# Shaping an antibody Fv against a chagasin domain protein

The target is a proteinase inhibitor I42 chagasin domain-containing protein from Angustibacter sp. Root456, possibly just one domain of it. The site combines a strand bearing charged and aromatic side chains with neighbouring proline-rich segments.

Target sequence: MVISLEETPTTGYQWEVADAPQGVEVDDTRFEPPKSQAPGAAGRRVITVRATAVGEHHLHVQRRRAWEPAAAETLEVVVNAS

Starting Fv: VH: QVQLQESGAEVMKPGASVKISCKATGYTFTLGYMEWVKQRPGHGLEWIGEIGPKSGRTYYNEKFKGKATFTADTSSNTAYMQLSSLTSEDSAVYYCARSNDYIDYWGQGTTLTVSS VL: DIELTQSPATLSVTPGDSVSLSCRASQSIVYLLHWYQQKSHESPRLLIKYANQLFSGIPSRFSGSGSGTDFTLSINSVETEDFGMYFCQQTYGFPLTFGGGTKLEIK

Predicted starting complex, target first:
């Protein structure tokens, strides 16, 4: 499963996995460059996750600056495996 | 504190193969990528490629395909680069470097000398 | 391949001078440009990421600017420990590439 989120690293913000439950593994996280040439253009954070157990799993991702303890934004992602 | 410890200097004959190791400490080895970089006087810094240590996914600079082979051992937190069919052009300092979208920490470098 | 051209090749200065180092990309790399310092007999270290973000632990006399194709590393009041090589590097596209470097040396 691939999660794709808008990210502008020049602001200091980065999407990260806040907590990964048992039964989900994060295989990769990579920033894809902007397609726009505008200064400060947004690119994409691409997170690849994989279910390692059967069932419904709830993964949390958050947008945060490394020097700030609180996230600006949090999302829940549901990962299903049969 | 992130630390990348490379194996010691090597002196090799042409035609041989060598395997350089890079042991990682002070961070989660399975996050991000390990980069490999060649440095020769007059040629600056050349990116050889990278490996994702968990996935085993590799990306090679086309210039080094068939020359370099990357592996990683997550049980020992060690990345490896093998160089094959050595020539004098392979004499250089080789760095491993950790990246998470950009290189932030470098190993101390491994000097390889290939002499007849 | 994305070529990075650094200028000048060598910059001779006296401690206390302020300097600017140029890196020019052969195509737009937006802001995906990073700066490294390499002192004699040492490995490189990261100074600036994403064109203008100072890396943790790097003195504030270092700064970066630019986007697209033209980038600048500035050192306000050069100190004796700043002499060495400076490289730019792009992460916009594979293969990843480095500039040829600028040598900062004592006059």
């Amino acid at each position: 499963m691939v999660i794709s989120l808008e990210e502008t690293p020049t602001t200091g913000y980065q999407w990260e996995v806040a907590d990964a439950p048992q039964g989900v593994e994060v295989d990769d996280t990579r920033f894809e460059p902007p397609k726009s040439q505008a200064p400060g253009a947004a690119g994409r954070r691409v997170i690849t996750v994989r279910a390692t157990a059967v069932g419904e799993h709830h993964l949390h991702v958050q947008r945060r600056r490394a020097w700030e303890p609180a996230a600006a934004e949090t999302l829940e992602v549901v990962v299903n495996a049969s | 504190q992130v630390q990348l410890q490379e194996s010691g200097a090597e002196v090799m004959k042409p035609g041989a193969s060598v395997k350089i190791s890079c042991k990682a400490t002070g961070y989660t080895f399975t996050l991000g990528y390990m980069e490999w970089v060649k440095q020769r006087p007059g040629h600056g810094l050349e990116w050889i490629g990278e490996i994702g240590p968990k996935s085993g996914r590799t990306y090679y600079n086309e210039k080094f395909k068939g020359k370099a082979t990357f592996t990683a051992d997550t049980s020992s937190n060690t990345a490896y680069m093998q160089l094959s069919s050595l020539t004098s052009e392979d004499s250089a300092v080789y760095y491993c470097a950790r990246s998470n979208d950009y290189i932030d920490y470098w190993g101390q470098g491994t000097t390889l000398t290939v002499s007849s | 391949d994305i070529e990075l051209t650094q200028s000048p090749a060598t910059l001779s200065v006296t401690p206390g001078d302020s300097v600017s180092l140029s890196c020019r990309a052969s195509q737009s790399i937006v802001y995906l440009l990073h700066w490294y310092q390499q002192k004699s007999h040492e490995s490189p270290r990261l100074l600036i990421k994403y064109a203008n973000q100072l890396f943790s632990g790097i003195p504030s006399r270092f700064s970066g600017s630019g986007s697209g194709t033209d980038f600048t590393l500035s050192i306000n009041s050069v100190e004796t420990e700043d002499f060495g090589m400076y490289f730019c590097q792009q992460t916009y596209g594979f293969p990843l590439t480095f500039g040829g470097g600028t040598k900062l040396e004592i006059k």

All structures and binding effects here, however plausible, are computed rather than measured. Binder residues carry H: (heavy chain) or L: (light chain), target residues have no prefix, and numbering is sequential along each chain. Each variant is built on and compared with the incumbent, the best design so far.

## H:tyrosine 59 to arginine, L:leucine 32 to tryptophan, L:phenylalanine 94 to glutamine

These substitutions are predicted to destabilize binding severely. In the incumbent, L:Leu32 in CDR-L1 packs against Phe31 and Pro33, while H:Tyr59 and L:Phe94 graze Arg30. The variant has no reliable pose. Tryptophan may crowd the interface and arginine may repel Arg30, but the effects cannot be separated.

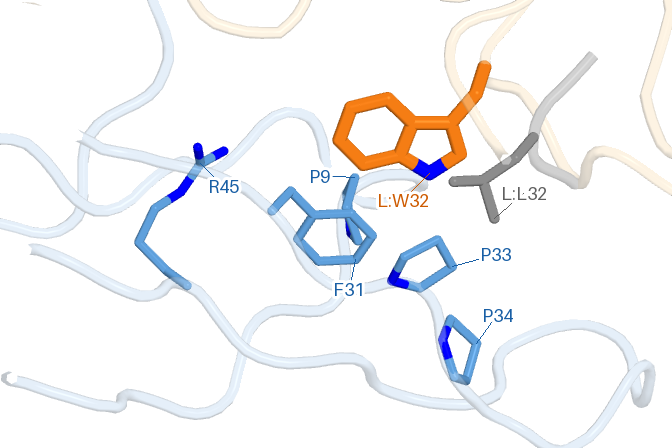
L:leucine 32 to tryptophan near Phe31 and Pro33, with the old side chain gray, the new one orange and target residues blue. In every panel, a dashed line is a polar contact in that particular model; the text follows the consensus of the predictions, so the two can differ.

## L:tyrosine 31 to tryptophan

With tryptophan here, the binder is expected to bind far worse. L:Tyr31 in CDR-L1 lies against Pro9, Thr10, Pro34 and Gly40 and hydrogen-bonds to the Ala41 backbone. No dependable pose emerges for tryptophan, which is larger and lacks the hydroxyl, suggesting a closely fitted niche.

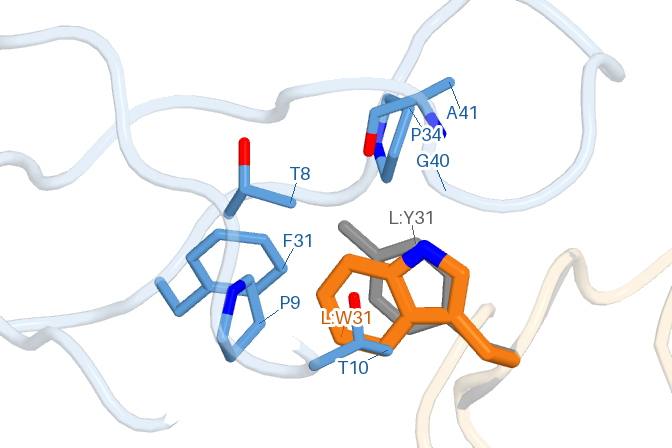
L:tyrosine 31 to tryptophan, laid onto the earlier pose near Pro9, Pro34 and Ala41.

## L:tyrosine 31 to proline

The proline variant is predicted to bind worse, and its placement is uncertain. Proline offers neither the aromatic face nor the hydroxyl, and it restricts the backbone. This niche seems to need more than a nonpolar ring.

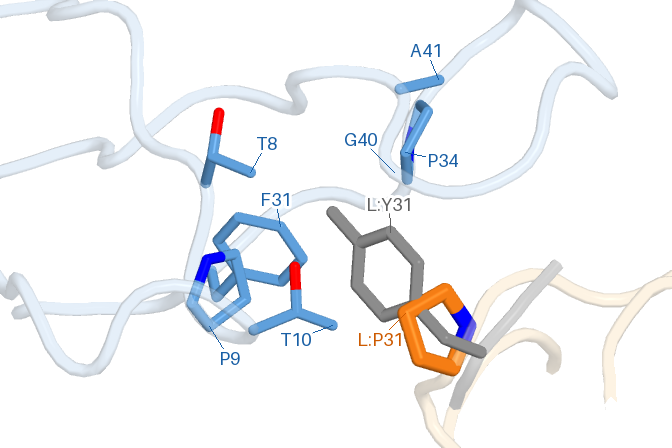
L:tyrosine 31 to proline, laid onto the earlier pose near Pro9, Thr10 and Ala41.

## H:glycine 52 to lysine

The lysine variant shows better predicted binding. H:Gly52 in CDR-H2 makes no lasting contact, whereas lysine reaches Asp28, packing against it and forming a salt bridge. Pairing with this acidic residue probably explains the gain. This variant becomes the incumbent.

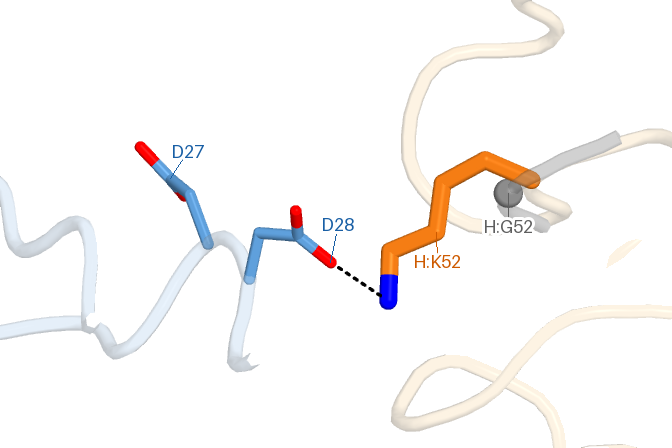
H:glycine 52 to lysine beside Asp27 and Asp28.

## H:tyrosine 33 to arginine, H:lysine 54 to arginine, H:asparagine 100 to leucine, L:phenylalanine 94 to lysine

Together these are predicted to stabilize binding. H:Arg54 in CDR-H2 forms a salt bridge with Asp27, where lysine paired with Glu25. H:Leu100 brushes Thr29, and new packing joins H:Leu31 to Asp28, L:Tyr50 to Phe31 and L:Asn52 to Thr10.

There are losses too. H:Arg33 gives up the tyrosine's hydrogen bonds to Asp28 and Arg30, L:Lys94 makes no stable contact, and the H:Glu50 salt bridge to Arg30 disappears. No single substitution can be credited, and all four carry forward.

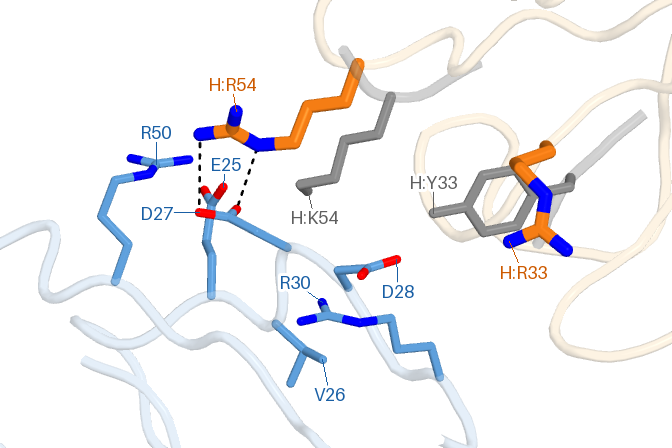
H:lysine 54 to arginine and H:tyrosine 33 to arginine near Glu25, Asp27, Asp28 and Arg30.

## H:leucine 100 to phenylalanine, H:aspartate 101 to serine, L:leucine 32 to phenylalanine

With these in place, the binder is expected to bind much worse, and no credible pose remains. In the incumbent, H:Asp101 in CDR-H3 hydrogen-bonds to the Phe31 backbone and forms a salt bridge with Arg45. Serine removes that charge, while the phenylalanines add bulk near Thr29, Phe31 and Pro33. Either effect could be responsible.

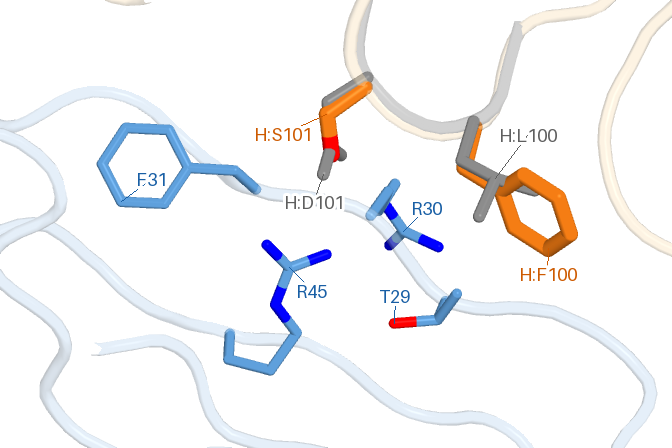
H:aspartate 101 to serine and H:leucine 100 to phenylalanine, laid onto the earlier pose near Thr29, Phe31 and Arg45.

## L:leucine 32 to aspartate

The aspartate variant is predicted to bind far worse and cannot be placed reliably. Leucine covers the nonpolar rings of Phe31 and Pro33, where a carboxylate would probably shed water with little compensation.

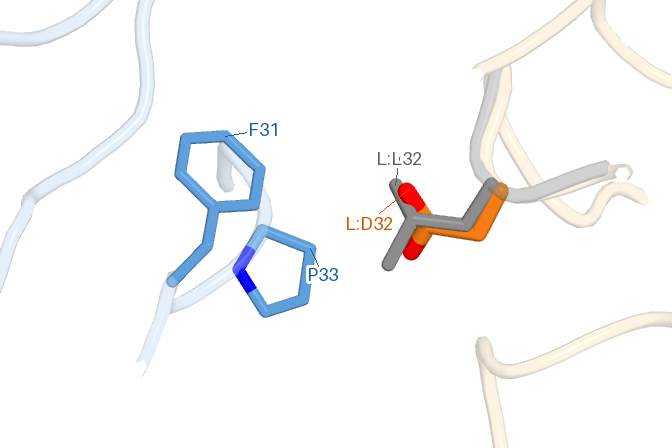
L:leucine 32 to aspartate, laid onto the earlier pose beside Phe31 and Pro33.

## H:arginine 54 to lysine, H:leucine 100 to asparagine, L:glutamine 53 to leucine

This variant shows poorer predicted binding. L:Gln53 in CDR-L2 hydrogen-bonds to the backbones of Thr10 and Gly12, whereas leucine only packs there. L:Tyr50 also loses Phe31, and L:Asn52 loses Thr10. Since H:Lys54 pairs with both Glu25 and Asp27 and H:Asn100 still grazes Thr29, the light-chain losses are a plausible cause.

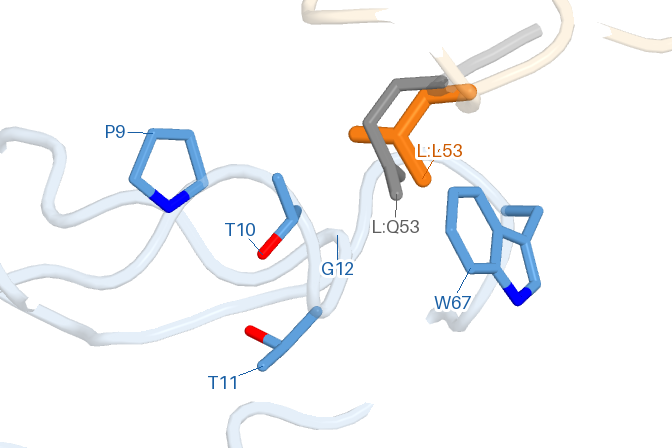
L:glutamine 53 to leucine near Pro9, Thr10 and Gly12.

## H:leucine 31 to isoleucine, H:leucine 100 to phenylalanine, H:aspartate 101 to glutamate, L:tyrosine 31 to serine

The predicted verdict is strongly destabilizing, with no trustworthy pose. Serine removes the L:Tyr31 ring, and glutamate lengthens the partner of Arg45. The other substitutions reshape side chains beside Asp28 and Thr29. Losing the tyrosine fits the earlier results, but its share is unknown.

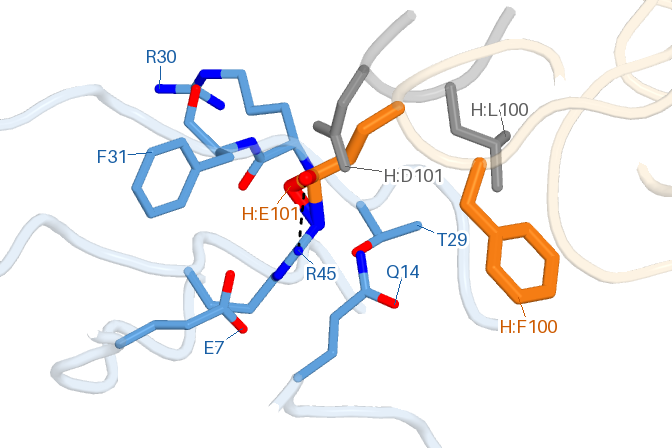
H:aspartate 101 to glutamate and H:leucine 100 to phenylalanine near Thr29, Phe31 and Arg45.

## L:glycine 93 to lysine

With lysine at this CDR-L3 position, the binder is expected to bind about the same. Neither residue holds a contact with the target, so the added charge appears to have no partner. The incumbent stays.

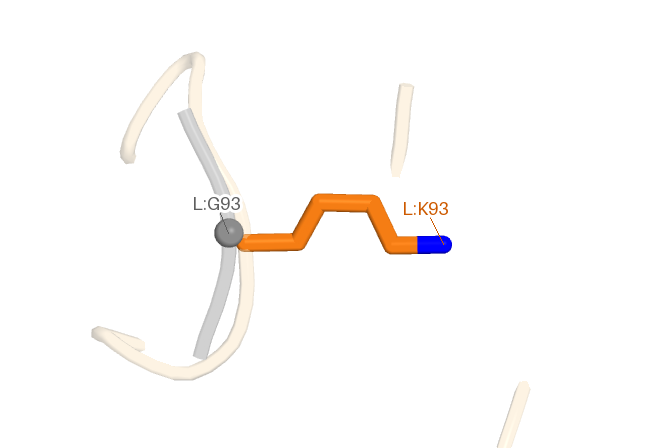
L:glycine 93 to lysine, with no target residue close enough to draw.

## H:threonine 28 to asparagine

The asparagine variant is predicted to bind about as well. Neither polar side chain engages the target from this CDR-H1 position, and the substitution is not kept.

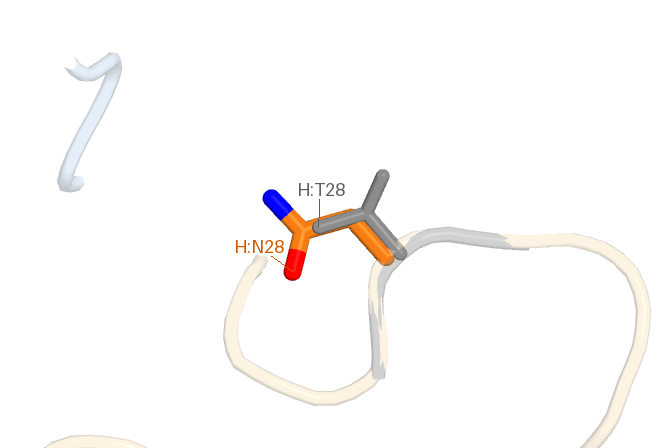
H:threonine 28 to asparagine, with no target residue within drawing range.

## H:serine 55 to threonine, L:tyrosine 50 to tryptophan, L:glycine 93 to lysine

This variant shows better predicted binding. L:Trp50 in CDR-L2 rests on Pro9 and Phe31, as tyrosine did, and its broader ring may cover them more fully. H:Thr55 and L:Lys93 make no lasting contact, and H:Asp101 stops packing against Phe31 but keeps its polar bonds. Tryptophan is the likeliest contributor, though it is not tested alone. All three enter the incumbent.

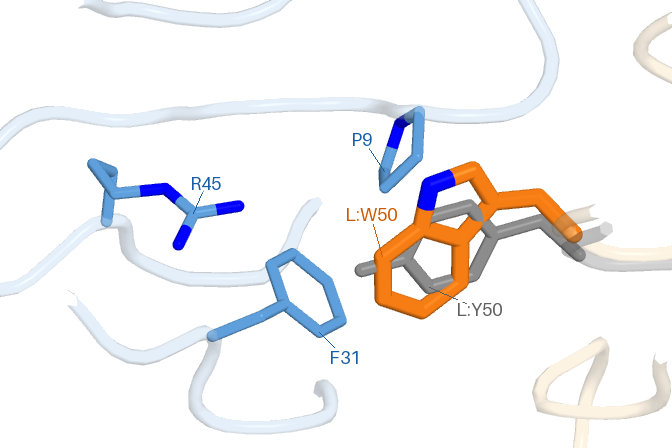
L:tyrosine 50 to tryptophan near Pro9, Phe31 and Arg45.

## H:lysine 52 to aspartate, H:arginine 54 to lysine, L:serine 28 to asparagine, L:tyrosine 92 to arginine

This combination is predicted to destabilize binding. H:Asp52 forfeits the Asp28 salt bridge and only skims Arg30, while L:Asn28 replaces a hydrogen bond to Gln37 with packing. H:Lys54 still pairs with Asp27 and L:Arg92 still lies against Pro33, but like charges meet: H:Lys54 near Arg50, and H:Arg33 near Arg30. The charge reversal at H:52 is a reasonable suspect among several.

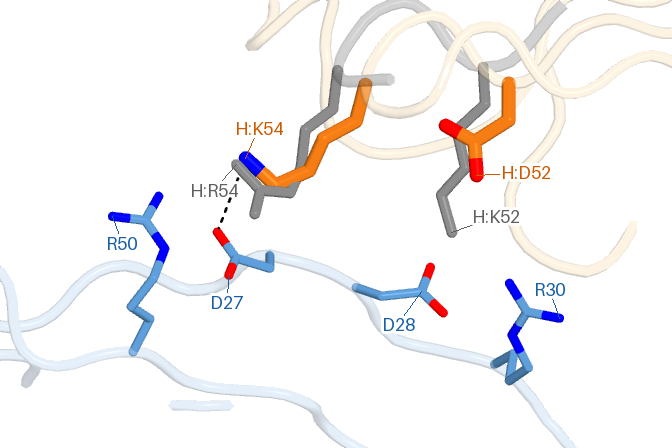
H:arginine 54 to lysine and H:lysine 52 to aspartate near Asp27, Asp28, Arg30 and Arg50.

## H:arginine 54 to glutamate, L:serine 28 to glycine, L:tyrosine 31 to phenylalanine, L:tyrosine 92 to isoleucine

With these substitutions, the binder is expected to bind worse. H:Glu54 faces Asp27 with a like charge, and L:Gly28 loses Gln37. L:Phe31 keeps Pro9, Thr10 and the target's Phe31, but loses Pro34, Gly40 and Ala41, including the backbone hydrogen bond. L:Ile92 retains Pro33. The tyrosine hydroxyl may help hold the target loop, although the other losses confound that reading.

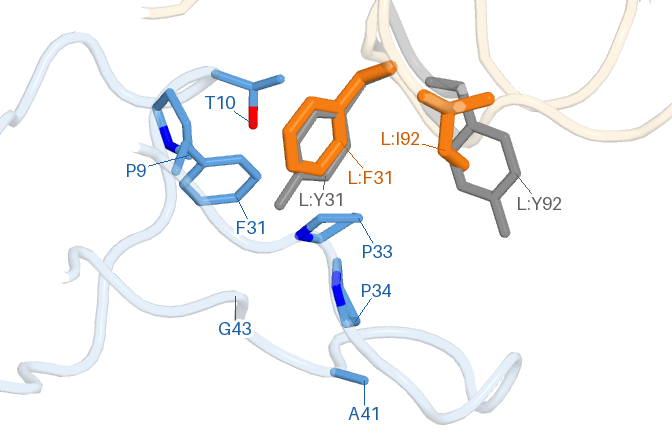
L:tyrosine 31 to phenylalanine and L:tyrosine 92 to isoleucine near Pro9, Pro33, Pro34 and Ala41.

## H:arginine 54 to glutamate, H:aspartate 101 to glutamate, L:leucine 32 to phenylalanine

This variant is predicted to bind far worse and has no convincing pose. It reverses the charge facing Asp27, lengthens the side chain paired with Arg45, and adds bulk against Phe31 and Pro33. Any of these could disturb the fit.

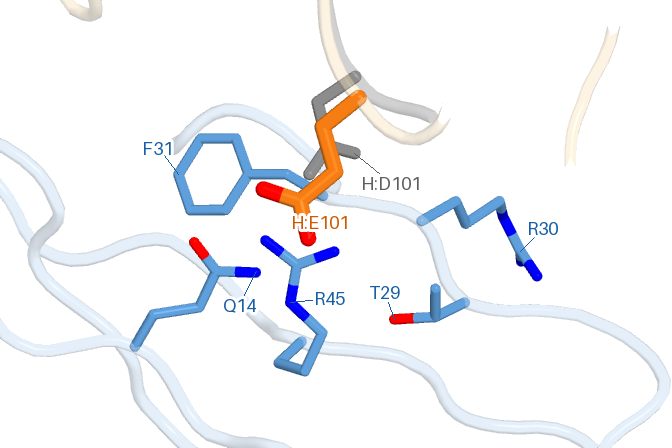
H:aspartate 101 to glutamate, laid onto the earlier pose near Phe31 and Arg45.

## H:arginine 54 to lysine, L:tryptophan 50 to tyrosine, L:glutamine 53 to methionine, L:lysine 94 to leucine

This variant shows much poorer predicted binding. L:Met53 packs against Thr10, Thr11, Gly12 and Trp67 but loses glutamine's backbone hydrogen bonds, and L:Asn52 loses its own to Thr10. L:Tyr50 keeps Pro9 and Phe31, H:Lys54 pairs with Glu25 and Asp27, and L:Leu94 finds no partner. Extra packing seems a poor substitute for backbone bonding, though the contacts do not fully explain so large a drop.

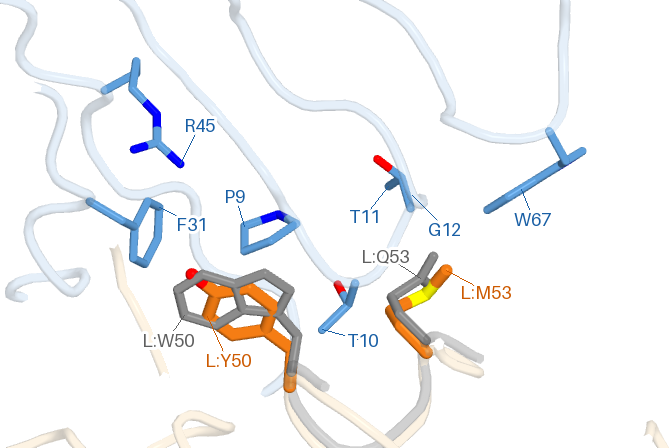
L:glutamine 53 to methionine and L:tryptophan 50 to tyrosine near Pro9, Thr10, Gly12, Phe31 and Trp67.

## The resulting design

The best design carries H:Arg33, H:Lys52, H:Arg54, H:Thr55, H:Leu100, L:Trp50, L:Lys93 and L:Lys94. It is predicted to bind far better than the starting Fv, with a confidently modelled interface.

Final Fv: VH: QVQLQESGAEVMKPGASVKISCKATGYTFTLGRMEWVKQRPGHGLEWIGEIKPRTGRTYYNEKFKGKATFTADTSSNTAYMQLSSLTSEDSAVYYCARSLDYIDYWGQGTTLTVSS VL: DIELTQSPATLSVTPGDSVSLSCRASQSIVYLLHWYQQKSHESPRLLIKWANQLFSGIPSRFSGSGSGTDFTLSINSVETEDFGMYFCQQTYKKPLTFGGGTKLEIK

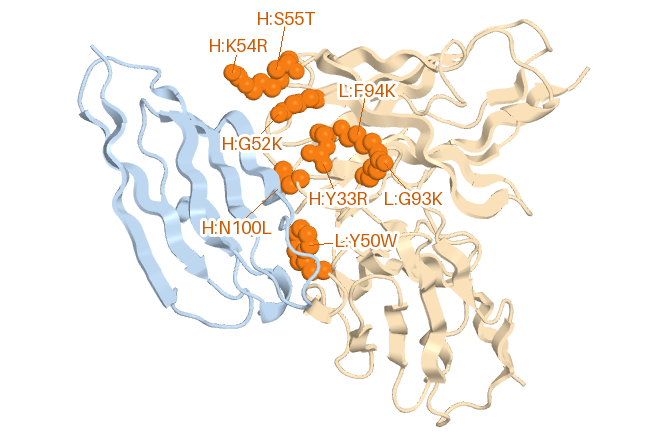
The whole final complex, with the target pale blue, the binder pale orange and side chains that differ from the start as orange spheres.

## What this target wants

The predictions favor closely fitted ring and nonpolar side chains over Pro9, Phe31, Pro33 and Pro34: tyrosine at L:31, leucine at L:32 and probably tryptophan at L:50. They favor positive charge facing the acidic strand, with H:Lys52 at Asp28 and H:Arg54 at Asp27. On evidence from combined substitutions, they also favor keeping H:Asp101 for Arg45 and the Phe31 backbone, L:Gln53 for the Thr10 and Gly12 backbones, and L:Ser28 for Gln37.

They argue against replacing L:Tyr31 and against charge at L:32. More tentatively, they discourage aromatic bulk at L:32, acidic residues at H:52 or H:54, and nonpolar residues at L:53. Single substitutions at H:28 and L:93, which make no lasting target contact, change little.